# A two-helix minibinder against an archaeal DNA-binding protein

The starting design was a 64-residue minibinder that laid two helices against a largely helical surface of its target, a DNA-binding protein from Archaea, or possibly one domain of it.

Target: MREIVQEWVDKGNSDFIAAKTLASKEGLENQTGFHCQQAIEKWLKAYLIKQGEEIRKIHDLTALVIDCEKYDSAFQELEPLVEGITDFAVEFRYPGGNATPEEVQDALNKTNKVRDFLIPKIE

Starting design: SAKEEEIEGLKIIIEASIDDYNELLDDPDFDPNDPEDRYYKRSYFEDIEIAIKLIKEIRREMKQ

Modelled complex:
Amino acid sequence: MREIVQEWVDKGNSDFIAAKTLASKEGLENQTGFHCQQAIEKWLKAYLIKQGEEIRKIHDLTALVIDCEKYDSAFQELEPLVEGITDFAVEFRYPGGNATPEEVQDALNKTNKVRDFLIPKIE
Amino acid sequence: SAKEEEIEGLKIIIEASIDDYNELLDDPDFDPNDPEDRYYKRSYFEDIEIAIKLIKEIRREMKQ
Repeated sequence: MREIVQEWVDKGNSDFIAAKTLASKEGLENQTGFHCQQAIEKWLKAYLIKQGEEIRKIHDLTALVIDCEKYDSAFQELEPLVEGITDFAVEFRYPGGNATPEEVQDALNKTNKVRDFLIPKIE
Repeated sequence: SAKEEEIEGLKIIIEASIDDYNELLDDPDFDPNDPEDRYYKRSYFEDIEIAIKLIKEIRREMKQ
């Protein structure tokens, strides 16, 4: 595996560790979801870099998944998984915008499914 | 111990968030007036603050 691709995989793995660590703390639901979004973003970027693309400043998970579909149509399976996770990155600074514990657990479950799909394709 | 392992996880958050913060600010397309860029900059900084606070709390608990 190219050194730069491994670096982005490691970044995503660190964000998933962060999500799981913060999930054990009450009141950090938005931060937990933020790290779920960051983990997926970095894993998707690792895949695109492996395909020869340059790193771009982009956070939209659906856009990144669609880019991956250009190389492997199986990535369509990720679209429903990532659909709501982007919201953790954008909406949660507003009053009343906090994620519920149930939404956070759902994001963690979806992040784990994305990891199981994606990491074997990067190796 | 479990508390020592939790502190090590929080240190990983600090290191990763510092790297992400610096990478964002060093990106040629970074715009300090863009709402999305401001959100991510603030989010990485807040993660560092939260992790430091939690480490301090855990260390206080270990001294009892």

All structures and effects on binding described here were computed, not measured.

On the binder's first helix, L10, I12 and I13 packed along the target's S14 to L22 stretch. On the second, Y39, Y40, S43 and Y44 gathered around target F34, D47 met target H35, and I50 touched target L28 and Q31. Acidic binder residues paired with target lysines K11, K25, K42 and K57. Each step mutated the running best, initially this design.

## D37->Q, Y39->L and L54->K

D37->Q, Y39->L and L54->K were evaluated together, and the verdict was a large predicted loss. Binder D37 had formed a salt bridge with target K57, Y39 had contacted target F34, A89 and R93, and L54 had rested against target K25. The mutant could not be placed reliably, so its contacts were unknown. Removing a charge pair, losing a ring and putting lysine beside lysine were all plausible costs.

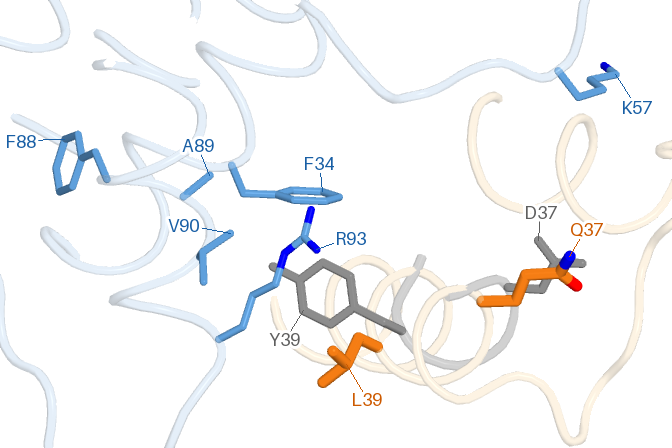
Y39->L and D37->Q near target F34, K57, A89 and R93, with old side chains gray, new ones orange and target residues blue. The close-ups each come from a single predicted structure, whose polar contacts are dashed; only those that persist from model to model count as bonds in the text.

## I12->V

Against the running best, I12->V was predicted to be equivalent. Both side chains touched target S14 from the first helix, suggesting that isoleucine's extra carbon added little. Isoleucine stayed.

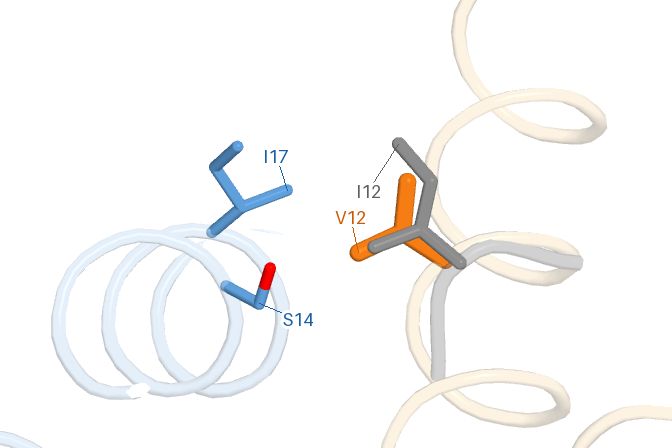
I12->V beside target S14 and I17.

## Y39->H

When Y39->H was introduced, predicted binding was essentially unchanged. Histidine gave up tyrosine's contacts with target F34 and A89 but packed against target R93 and hydrogen-bonded to it. The new bond may have offset the lost packing. The mutation was not kept.

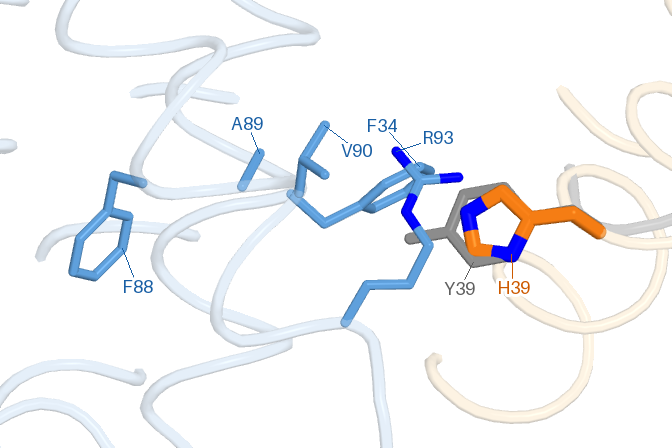
Y39->H near target F34, A89 and R93.

## D20->G, E36->M and Y44->T

The verdict on D20->G, E36->M and Y44->T was a large predicted loss. Glycine, a poor helix former, removed the salt bridge to target K42. Threonine reached neither target F34 nor Q38, both partners of binder Y44. Methionine kept the contact with target H59 and added A89, evidently without compensating.

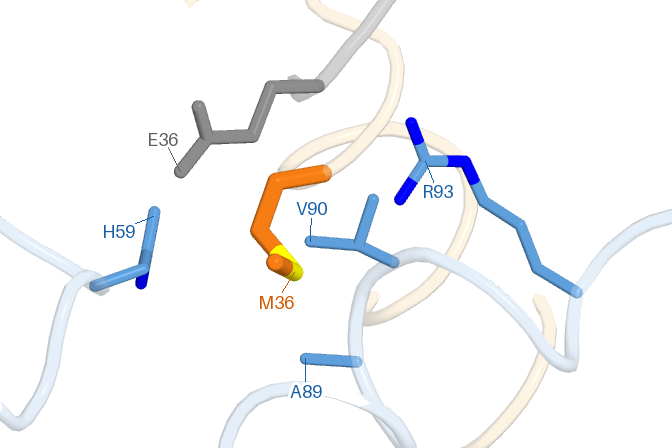
E36->M near target H59, A89 and R93.

## Y44->L

Y44->L was predicted to bind far more weakly than the running best. Tyrosine had packed against target F34 and Q38 and hydrogen-bonded to Q38, whereas leucine held no lasting contact. Hydrophobicity alone seemed insufficient: the site apparently needed tyrosine's reach, flat ring or polar tip.

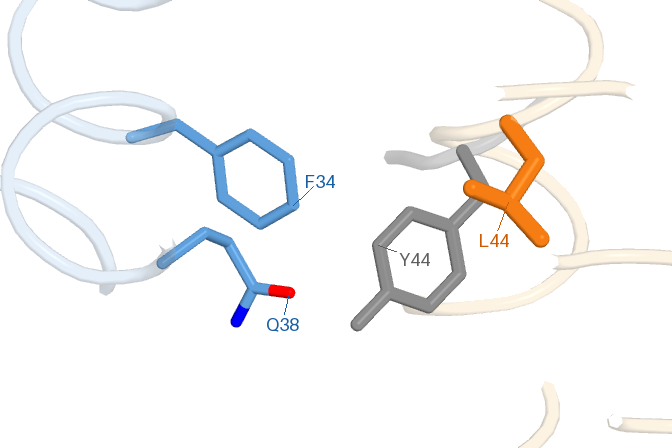
Y44->L beside target F34 and Q38.

## E36->Y

With E36->Y in the second helix, predicted binding weakened. The ring extended glutamate's contact with target H59 to A89 and V90. Elsewhere some polar contacts appeared, but binder D27 left target K57 and binder Y44 stopped packing on target Q38. The added bulk may have shifted its neighbours.

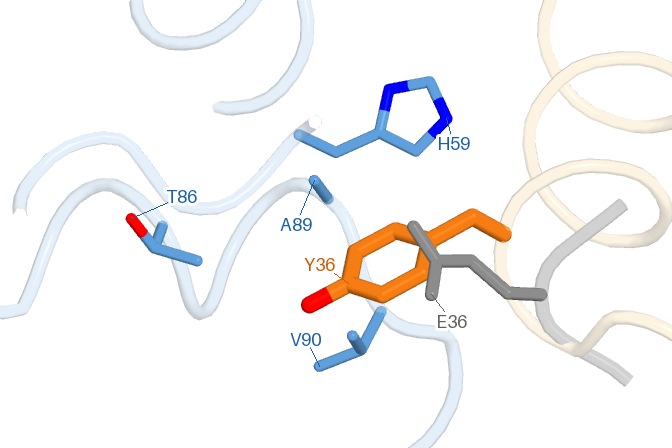
E36->Y near target H59, A89 and V90.

## I13->V, Y39->F and Y44->R

Evaluated together, I13->V, Y39->F and Y44->R gave a predicted loss. Valine retained target A18 but lost T21 and L22, and phenylalanine touched only target A89. Arginine was long enough to preserve the contacts with target F34 and Q38. It also formed a salt bridge with target D15, but brought its positive charge close to target K42. No single mutation could be blamed.

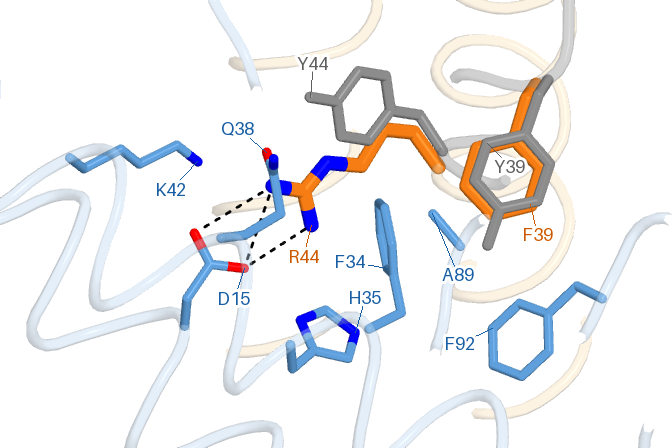
Y44->R and Y39->F near target D15, F34, Q38, K42 and A89.

## A16->I

Compared with the running best, A16->I was predicted to bind more strongly. Alanine had only grazed target S14, while isoleucine reached from the first helix to pack against target D15. Filling this space probably outweighed the loss of binder E23's salt bridge to target K11 and of Y44's packing on target Q38. The mutant became the running best.

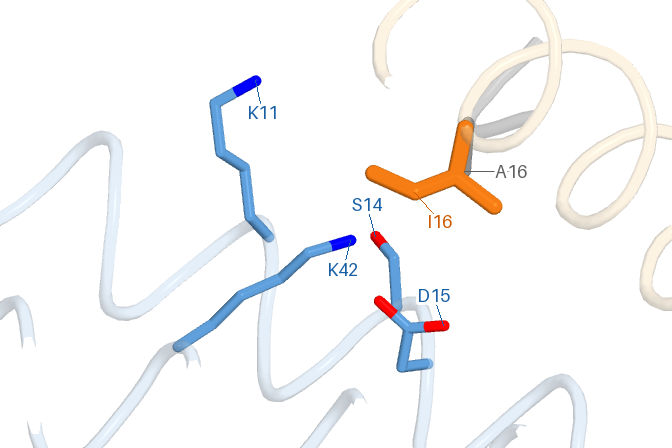
A16->I near target K11, S14 and D15.

## Y44->Q

Introducing Y44->Q greatly weakened predicted binding. Glutamine can form hydrogen bonds, yet it lost the one to target Q38 and scarcely brushed F34. Polarity without tyrosine's length and ring apparently served no better than leucine's hydrophobicity.

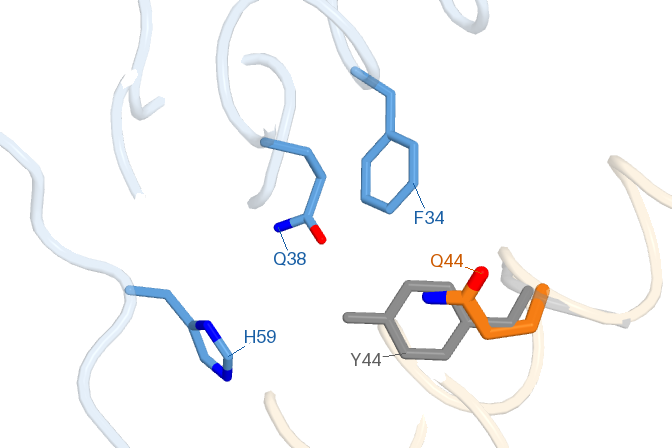
Y44->Q near target F34, Q38 and H59.

## F30->L, E36->Q and I58->F

The verdict on F30->L, E36->Q and I58->F was a predicted loss. In the running best, binder E36 formed a salt bridge with target R93; neutral glutamine lost it while still touching H59. L30, in the binder's loop, remained marginal to target K57, and F58 only skimmed target K25. The missing charge pair was a plausible cause, though it was not isolated.

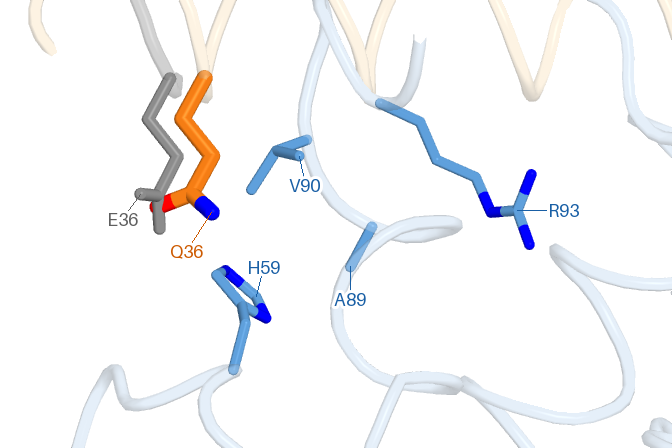
E36->Q near target H59 and R93.

## E36->D, Y40->H and I50->Q

Set against the running best, E36->D, Y40->H and I50->Q were together predicted to be weaker. Aspartate kept the charge but, being shorter, lost target R93 and nearly lost H59. Histidine preserved tyrosine's packing on target F34 and H59, while glutamine kept target L28 but lost Q31. Reduced contact at binder positions 36 and 50 may have contributed.

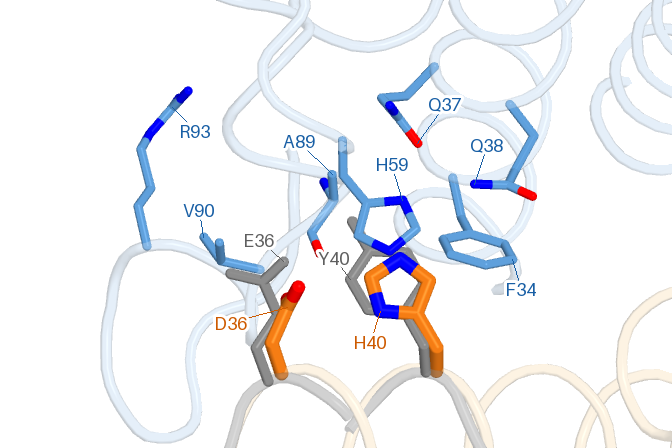
Y40->H and E36->D near target F34, H59 and R93.

## Y39->F, Y40->K and I50->V

When Y39->F, Y40->K and I50->V were introduced, predicted binding fell sharply. Phenylalanine shifted from target F92 and R93 to F34 and the A89 to E91 segment. Lysine formed a salt bridge with target E41 and a hydrogen bond with H59, but abandoned F34. The smaller valine lost target Q31. The new polar bonds seemed unable to make up for the altered packing.

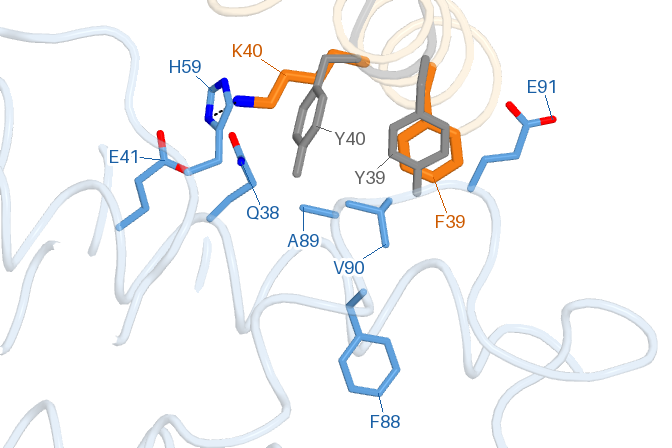
Y39->F and Y40->K near target E41, H59, A89 and E91.

## D47->S

The verdict on D47->S was a predicted gain. Aspartate had packed against target H35 and hydrogen-bonded to it. Serine bonded to both H35 and Q31, and binder Y44 regained its packing on target Q38. A small, neutral hydroxyl probably fitted more easily, and is cheaper to strip of water than a carboxylate. The mutation was carried forward.

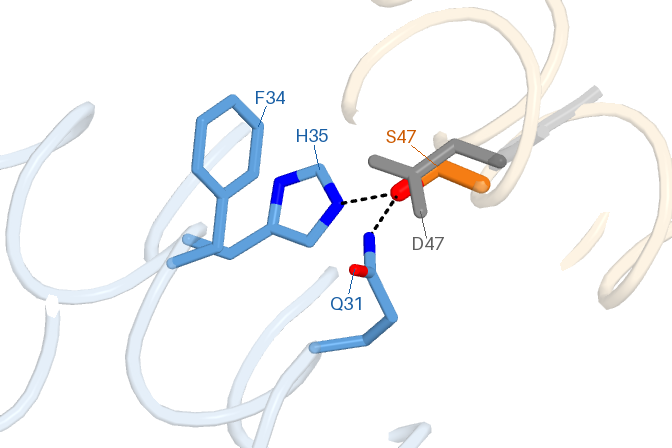
D47->S near target Q31, F34 and H35.

## G9->T, S43->H and S47->Y

The mutant with G9->T, S43->H and S47->Y was predicted to be far weaker than the running best. Threonine gained packing on target T21, but binder L10 lost it. Histidine lost position 43's backbone hydrogen bond to target Q31 and most of its contact with F34. Tyrosine packed on Q31 and F34 at the expense of serine's hydrogen bonds. Enlarging these small residues together may have crowded the interface.

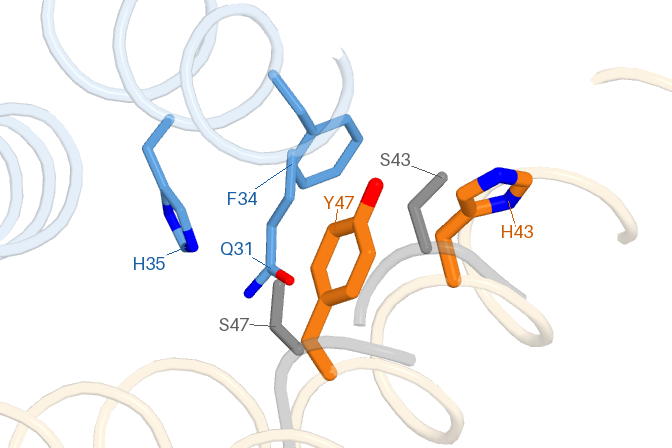
S47->Y and S43->H near target Q31, F34 and H35.

## E6->Y, I16->P and R42->M

Adding E6->Y, I16->P and R42->M weakened predicted binding. Tyrosine traded the salt bridge with target K25 for packing and a hydrogen bond to the backbone of T21. Proline kept target S14 but lost D15, and may have strained the first helix. Methionine lost arginine's faint contact with target R93. Their individual shares were unresolved.

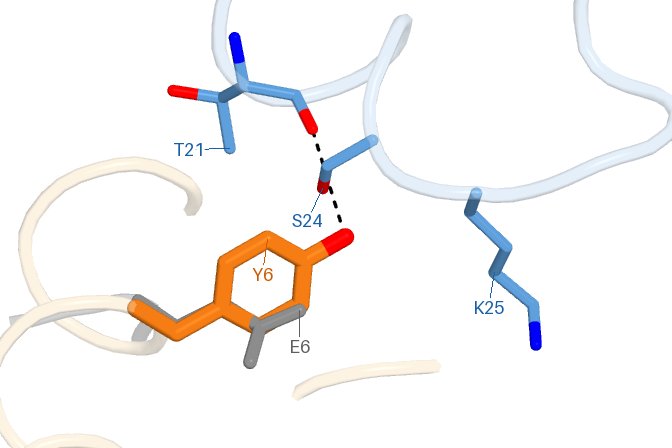
E6->Y near target T21, S24 and K25.

## E5->R, I13->V and Y39->F

The verdict on E5->R, I13->V and Y39->F was a predicted gain, and all three were kept. Binder position 5 had no stable target contact before or after. Valine retained target A18 and L22 but lost T21. Phenylalanine still packed on target F34 and R93, without tyrosine's hydrogen bond to the backbone of A89. These contacts did not explain the gain. I13->V and Y39->F had earlier accompanied Y44->R in a predicted loss, so their effect could not be judged apart from their context.

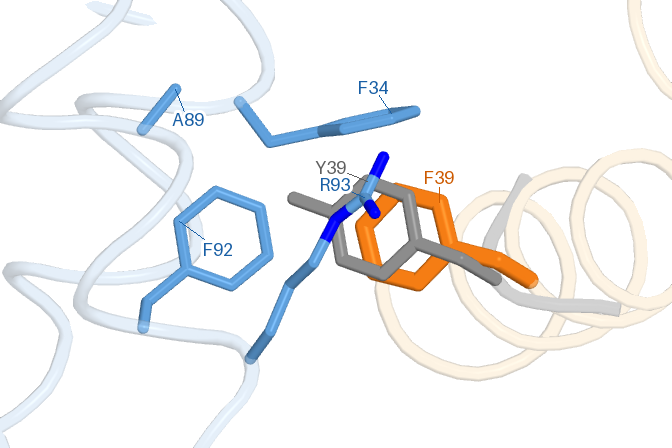
Y39->F near target F34, A89 and R93.

## E46->D

Relative to the running best, E46->D was predicted to be equivalent. Both acids merely grazed target Q31 from the second helix, so side-chain length probably mattered little. Glutamate stayed.

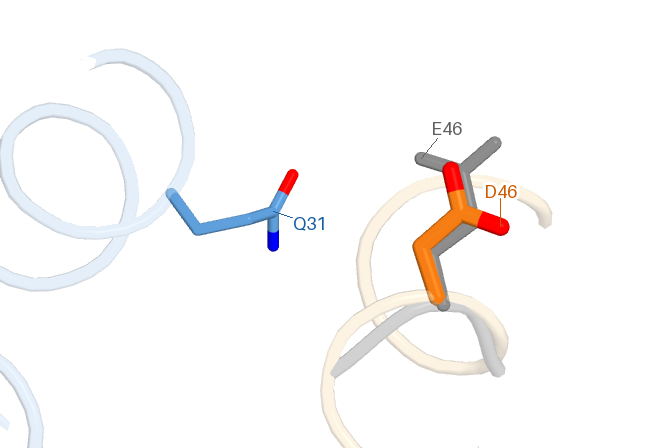
E46->D beside target Q31.

## What the target wants from a binder

The best design carried E5->R, I13->V, A16->I, Y39->F and D47->S. Its interface was modelled with confidence, and it was predicted to bind far better than the start.

Final design: SAKEREIEGLKIVIEISIDDYNELLDDPDFDPNDPEDRFYKRSYFESIEIAIKLIKEIRREMKQ

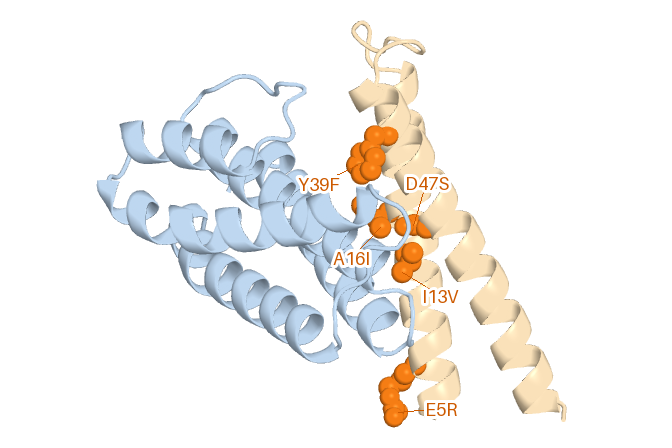
The final complex, with the target pale blue, the binder pale orange and side chains differing from the start as orange spheres.

The predictions favored rings around target F34. Binder Y44, which also hydrogen-bonded to target Q38, had the clearest support, since leucine and glutamine were each very costly there. Position 39 accepted tyrosine, histidine or phenylalanine against target R93. Y40, on target F34 and H59, appeared worth keeping, although it was never changed alone.

Along the first helix, the predictions favored branched aliphatic side chains: isoleucine at 16, facing target K11 to D15, and isoleucine or valine at 12 and 13. On the second, they favored a small hydroxyl at 47 for target H35 and, less certainly, serine at 43 and isoleucine at 50.

Acids at binder positions 6, 20 and 37 complemented target K25, K42 and K57, and glutamate at 36 lay against target H59. Every design that altered one of these was predicted to be weaker, though only position 36 was tested singly. The predictions argued against shortening Y44 or placing tyrosine at 36 and, from combined mutations only, against bulk at 43 and 47 or proline at 16.